User: How can an antibody cover exposed aromatic side chains flanked by lysines while also satisfying a mostly polar loop? That is the problem at this site on the DIX domain of human Dixin.

Target: CTKVLYFTDRSLTPFMVNIPKRLEEVTLKDFKAAIDREGNHRYHFKALDPEFGTVKEEIFHDDDAIPGWEGKIVAWVEEDH

Starting Fv: VH: EVQLVQSGAEVKKPGSSVKVSCKASGGSSNLHYYSWVRQAPGQGLEWMGGIMPIIGETNYAQKFQGRVTITADESTSTAYMELSSLRSEDTAVYYCARVEDIDSDDIIWGQGTLVTVSS VL: NFMLTQPHSVSESPGKTVTISCTRSSGNIGRYNVYWYQQRPGSAPTTVIYRNDNRSSGVPDRFSGSIDSSSNSASLTISGLKTEDEADYYCQSFGGSFFRSVFGGGTKLTVL

Computed backbone of the complex, before any changes:
Amino acid sequence: CTKVLYFTDRSLTPFMVNIPKRLEEVTLKDFKAAIDREGNHRYHFKALDPEFGTVKEEIFHDDDAIPGWEGKIVAWVEEDH
Amino acid sequence: EVQLVQSGAEVKKPGSSVKVSCKASGGSSNLHYYSWVRQAPGQGLEWMGGIMPIIGETNYAQKFQGRVTITADESTSTAYMELSSLRSEDTAVYYCARVEDIDSDDIIWGQGTLVTVSS
Amino acid sequence: NFMLTQPHSVSESPGKTVTISCTRSSGNIGRYNVYWYQQRPGSAPTTVIYRNDNRSSGVPDRFSGSIDSSSNSASLTISGLKTEDEADYYCQSFGGSFFRSVFGGGTKLTVL
């Protein structure tokens, strides 16, 4: 299982869910299914970039891999008009 | 009932640094969001920055970027704010504030710490 | 980057209702949480409203918070005004990067 902490526009405390896959196998599709939120969203994930250090990476496509942060997924889920 | 107890008042010279502590009486976890807010005499509240340790997130207001360092020690339930290169305009009461509970977005406040910067 | 604008002062008689506004300069006020704080002279702030319209524990139900998307503003409403409500009131909201926030300039409430 991969532990997921995610924040929405409306909360200072994170939501926590688990995805029954190893971190390296988790895709945006898996993430979307786990949080089960209706509507269009933008998704940013905390990542460690070898060149720039800690960054927030936006992921767009359902089959894209999700970057991890210290063995977990840390995400910001924003409503997209 | 959780209380935030801050370290005592300090008098500092220009150019020095100050480190203010904020201890949570009911314990702390790395999921607790802490923020630091200051108030100069006769002025309003000014957000300085905040920290959430579990996600490795520390953020600073642009005005203080490069001079402020916010840290937390989960084992002692204590957050810290260090402000360097002090100037007279940094004279203020410094407050810590924290989410009340890991499943609550309500905010509790420390009693404040007066830092006076004078030559 | 945004600003929150509050009236500098408001006043009203005991028993009446007062509303303190908090207008956001950019971005939709309804997308982010708004908090309201009360501060008496010489004291630390205390939270009265969190997440737009939730009263903190121990806060009387005559305090309420609301959001008006059309004016891009939040409001703190105090009904049945009492002399002990005389204080400074600050709004706070969020935007941009995670946990970054801004306070309004504060409103001095006088109860005549």

Model: At the start, heavy CDR-H2 covers the target's Phe7 and Trp76 and pairs with its Lys46, while heavy CDR-H3 and the light chain surround the loop from Asp9 to Thr13. All structures and binding changes here are computed predictions, not measurements. Numbering is sequential along each chain; antibody residues are marked heavy or light, and unmarked residues are the target's.

User: What does light F98V do?

Model: Predicted binding is about unchanged. In CDR-L3, the phenylalanine rests against Phe7 and Trp76; valine keeps Phe7 and touches Leu12 instead, so the ring seems dispensable.

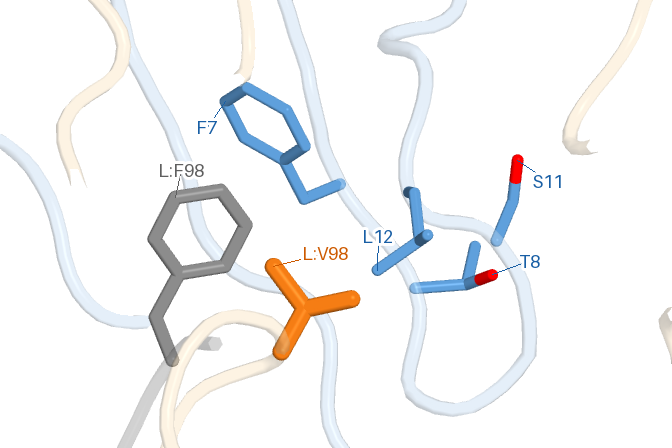
Light F98V near Phe7 and Leu12, with the old side chain gray, the new one orange and target residues blue. Dashes in these pictures mark polar contacts in a single prediction; only those that persist from model to model count as bonds in the text.

User: And heavy D105G?

Model: It is a predicted loss. This CDR-H3 aspartate hydrogen-bonds to Ser11, Thr13 and the backbone of Leu12 and Thr13. Glycine has no carboxylate to do that, which probably explains why the mutant cannot be placed reliably.

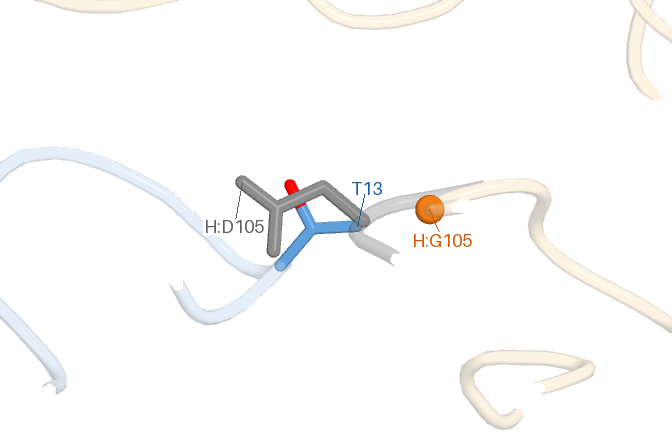
Heavy D105G beside Thr13.

User: What about light F98L?

Model: It performs about like the starting design in silico. Leucine preserves the packing against Phe7 and Trp76, apparently an adequate nonpolar substitute.

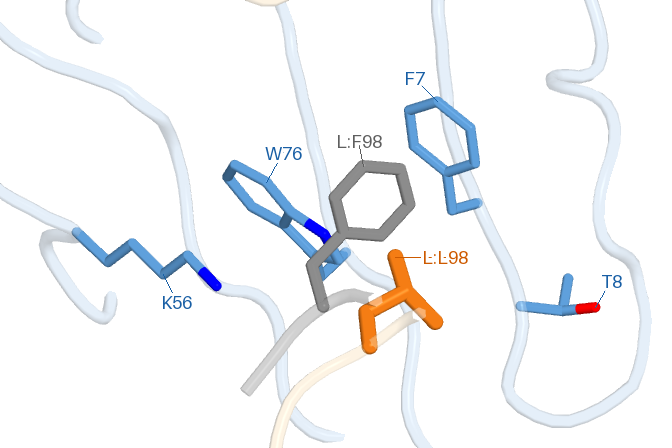
Light F98L with Phe7 and Trp76.

User: Suppose heavy M52V, I54V and D105G join light F98L?

Model: This mutant underperforms in silico, and its pose is uncertain. Besides deleting the loop-binding carboxylate, it shortens CDR-H2 side chains that covered Phe7 and Leu5. The valines' own effect cannot be separated out.

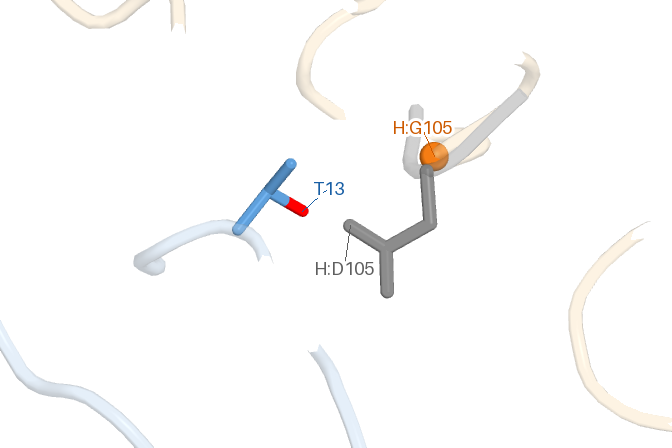
Heavy D105G, one of the combined mutations, near Thr13.

User: And heavy G56D and D105G with light N33S and F98L?

Model: By the model, it is less likely to bind. No dependable structure shows what becomes of heavy Gly56's bond to Lys46 or light Asn33's to Arg10. Losing heavy Asp105 could be explanation enough.

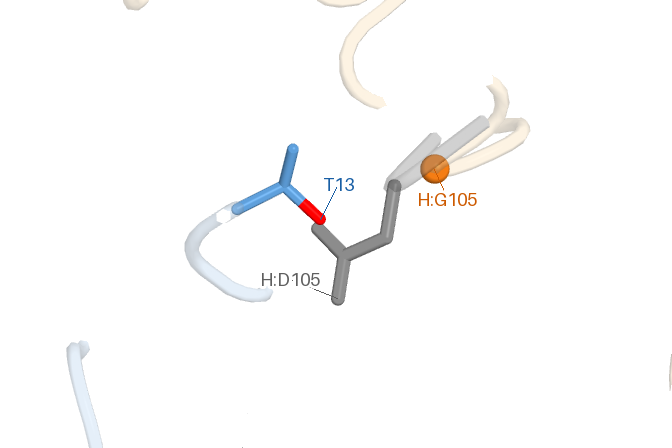
Thr13 and the heavy D105G mutation.

User: What about light N33S alone?

Model: That is a predicted gain, and it becomes the current lead. In CDR-L1, serine keeps asparagine's hydrogen bond to the Arg10 backbone while shedding its packing against that residue. A smaller polar group may make the bond with less crowding.

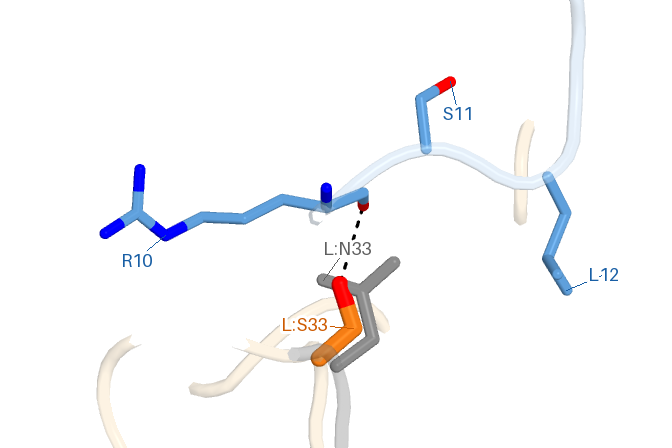
Light N33S beside Arg10, Ser11 and Leu12.

User: How does heavy I102P fare?

Model: It is predicted to destabilize the complex. The CDR-H3 isoleucine only grazes Thr13 and Pro14. Proline sits against Thr13, but heavy Asp105 lets go of Ser11 and heavy Gly56 of Lys46, perhaps costing more than the new packing repays.

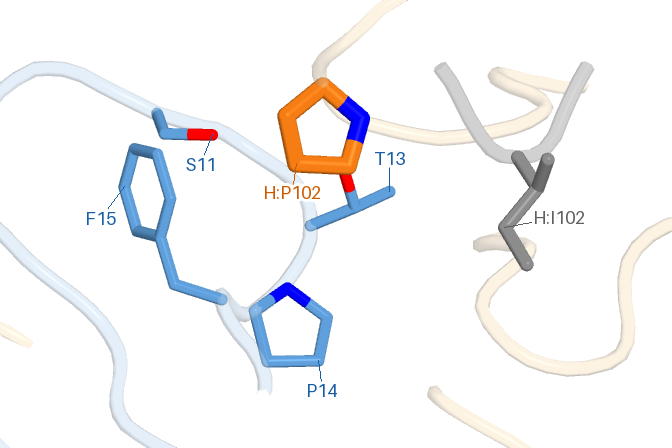
Heavy I102P near Thr13 and Pro14.

User: And heavy I102R, S104Q and D105M with light F99W?

Model: The predicted loss is large, with no trustworthy pose. Methionine cannot reproduce the aspartate's hydrogen bonds, and bulkier residues may crowd Thr13 and Phe7, the partner of light Phe99. No single mutation can be blamed.

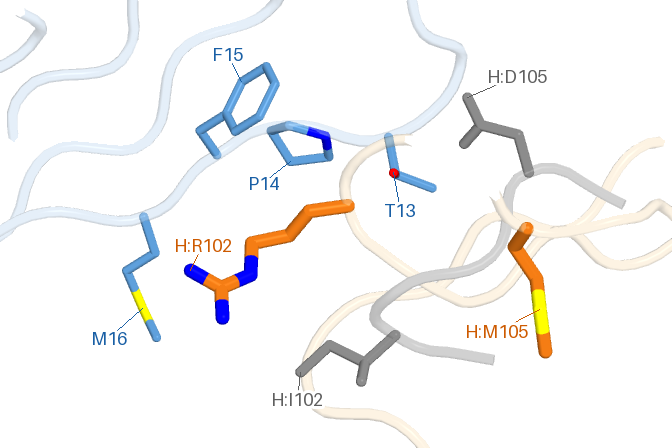
Heavy I102R and D105M alongside Thr13 through Met16.

User: What of heavy P53Q, G56D and I102P with light S97F?

Model: This mutant outperforms the current lead in silico and replaces it. Light Ser97 touched Trp76 and bonded to it through the backbone; phenylalanine lies against both His44 and Trp76, plausibly suiting their rings. Heavy Asp56 trades glycine's Lys46 bond for contact with Trp69, and neighbouring heavy Glu57 gains a salt bridge to Lys56. Heavy Pro102, unfavorable alone, now makes a backbone hydrogen bond to Thr13, while heavy position 53 still has no persistent contact. The credit belongs to the set.

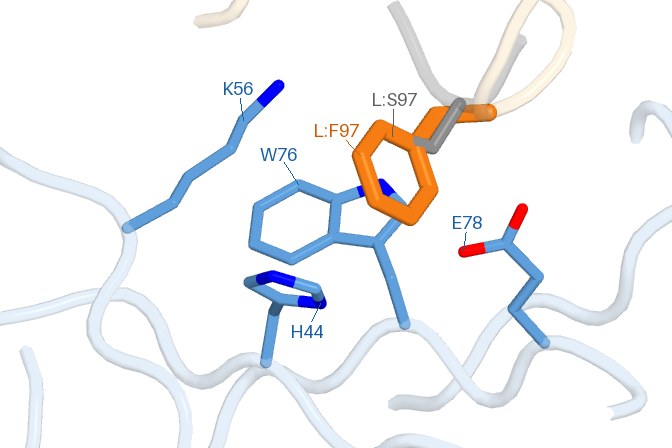
Light S97F with His44, Lys56, Trp76 and Glu78.

User: And heavy Q53L and D105G with light F97S and F98L?

Model: By the model, it is far less likely to bind, and its placement is unresolved. It removes both the ring on His44 and Trp76 and the carboxylate on the loop, probably loosening both sides of the site.

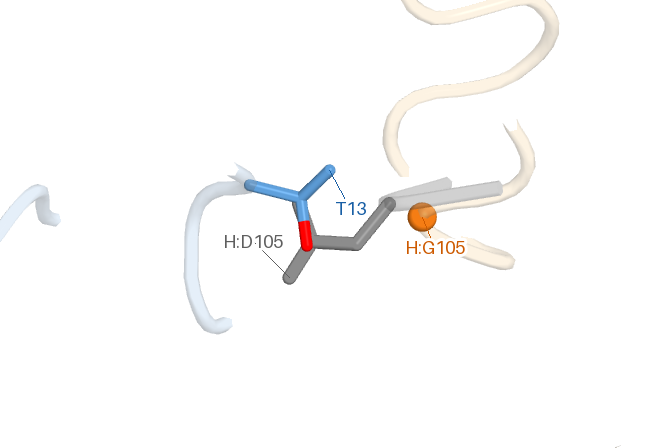
Heavy D105G shown with Thr13.

User: What does light F98Y change?

Model: Predicted binding stays about level. In the current lead, light Phe98 merely brushes Ser11, whereas tyrosine lies along the loop and hydrogen-bonds to the backbone of Asp9, Arg10 and Ser11. The contacts do not explain why this brings no benefit.

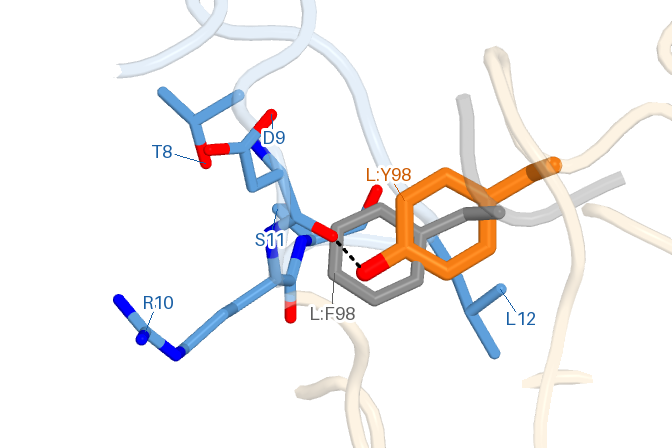
Light F98Y along Thr8 through Leu12.

User: How about heavy V99A and D105G with light N52D and F98L?

Model: It roughly ties in silico, so the current lead stays. Heavy Asp105's bonds vanish and heavy Ala99 keeps Leu12 but not Thr13. Meanwhile light Asp52, in CDR-L2, forms a new salt bridge with Arg10, and light Leu98 reaches Lys56 and Trp76, possibly compensating.

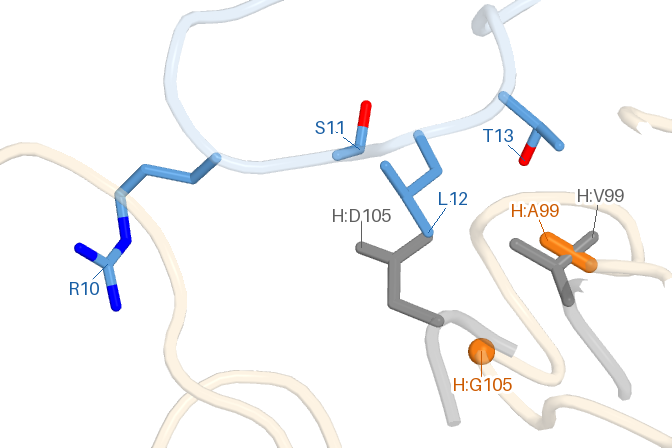
Heavy D105G and V99A near Arg10 through Thr13.

User: And heavy P102N and D105G with light G96T and F97R?

Model: Together they give a predicted loss. Heavy Asn102 hydrogen-bonds to Ser11, Thr13 and the Pro14 backbone, light Thr96 skims Glu78, and light Arg97 retains the His44 and Trp76 packing while pairing with Glu78. These additions may fail to repay the lost aspartate and phenyl ring, though the contacts leave the cause open.

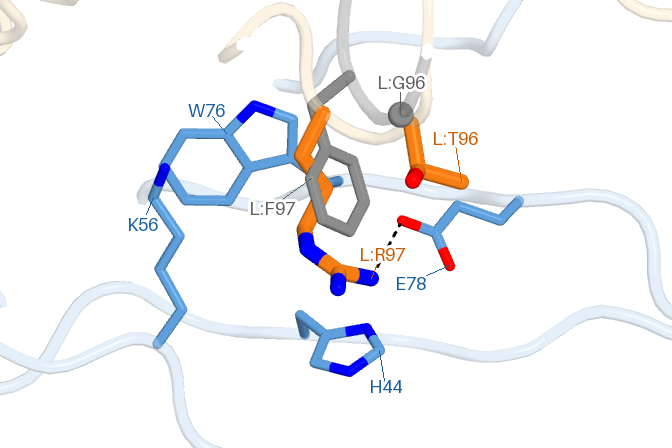
Light F97R and G96T with His44, Trp76 and Glu78.

User: What about heavy D105G and I107G with light F98S and S101G?

Model: The model sees little difference, and none is carried forward. All four positions end up without lasting contacts, although only heavy Asp105 had substantial ones. Heavy Glu100 now bonds to Ser11 and the Leu12 backbone, suggesting that another carboxylate can stand in.

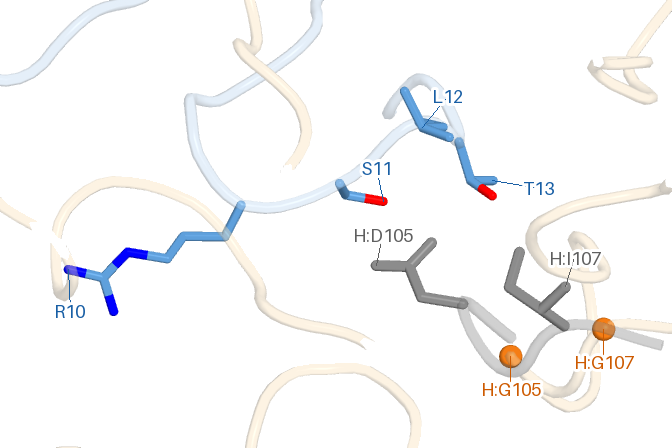
Heavy D105G and I107G near Ser11, Leu12 and Thr13.

User: And light G96T by itself?

Model: A slight predicted gain makes it the current lead. Glycine had no stable contact, threonine just reaches Glu78, and heavy Asp56 picks up a backbone bond to Lys46. The effect may be indirect, through a less flexible CDR-L3.

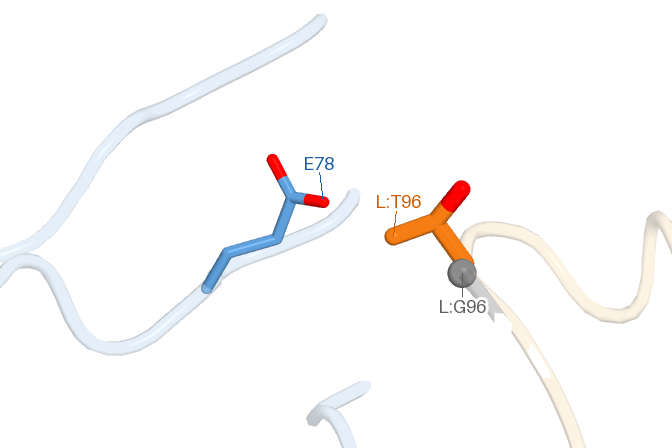
Light G96T beside Glu78.

User: What does heavy V99A do alone?

Model: It underperforms in silico. This CDR-H3 valine spans Leu12 and Thr13, but alanine reaches only Leu12, and heavy CDR-H2 loses contacts with Leu5, Lys46 and Trp76. Valine's branched bulk probably helps seat the heavy chain.

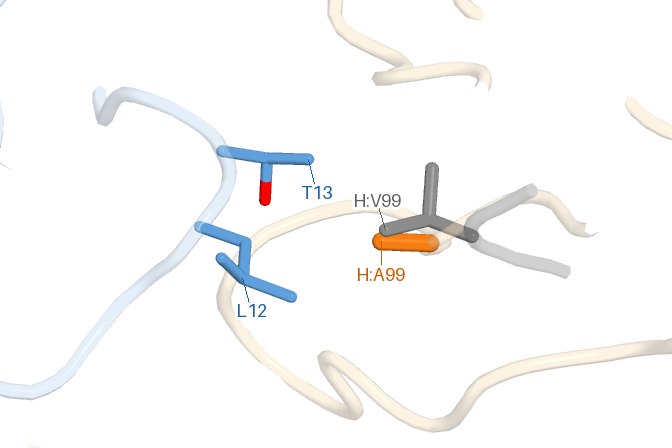
Heavy V99A with Leu12 and Thr13.

User: Which design is best overall, and what does this target want?

Model: The best carries heavy P53Q, G56D and I102P with light N33S, G96T and S97F. By the model, it is far more likely to bind than the start, with moderate confidence in the interface.

Its sequence: VH: EVQLVQSGAEVKKPGSSVKVSCKASGGSSNLHYYSWVRQAPGQGLEWMGGIMQIIDETNYAQKFQGRVTITADESTSTAYMELSSLRSEDTAVYYCARVEDPDSDDIIWGQGTLVTVSS VL: NFMLTQPHSVSESPGKTVTISCTRSSGNIGRYSVYWYQQRPGSAPTTVIYRNDNRSSGVPDRFSGSIDSSSNSASLTISGLKTEDEADYYCQSFGTFFFRSVFGGGTKLTVL

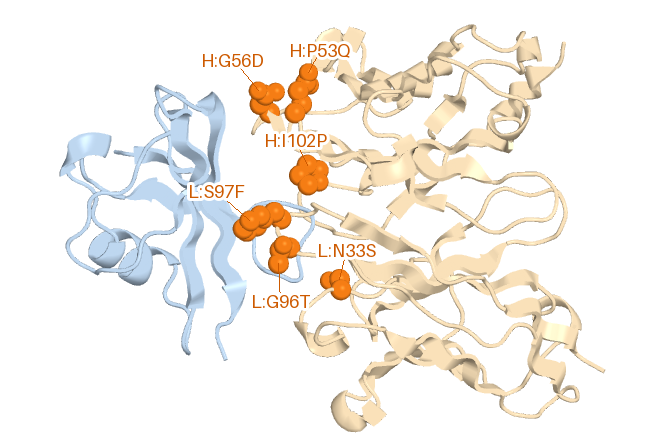
The whole final complex, with the target pale blue, the antibody pale orange and mutated side chains as orange spheres.

On the strands, the predictions favor hydrophobic cover: heavy Met52, Ile54 and Ile55 over Leu5, Phe7 and Val74, with acidic heavy Glu57 meeting Lys46 and Lys56. An aromatic ring at light 97 appears to suit His44 and Trp76, though that evidence comes only from combined mutations.

On the loop, they favor a carboxylate at heavy 105 for Ser11 through Thr13, a small hydrogen-bonding residue at light 33 for the Arg10 backbone, and heavy Val99 with light Tyr35 and Phe94 around Leu12. Light 98 tolerates several side chains, and threonine is slightly preferred to glycine at light 96.

They argue against trimming heavy Val99 or introducing heavy Pro102 in isolation, and against removing heavy Asp105, a change that is only sometimes tolerated even when new polar contacts reach the loop.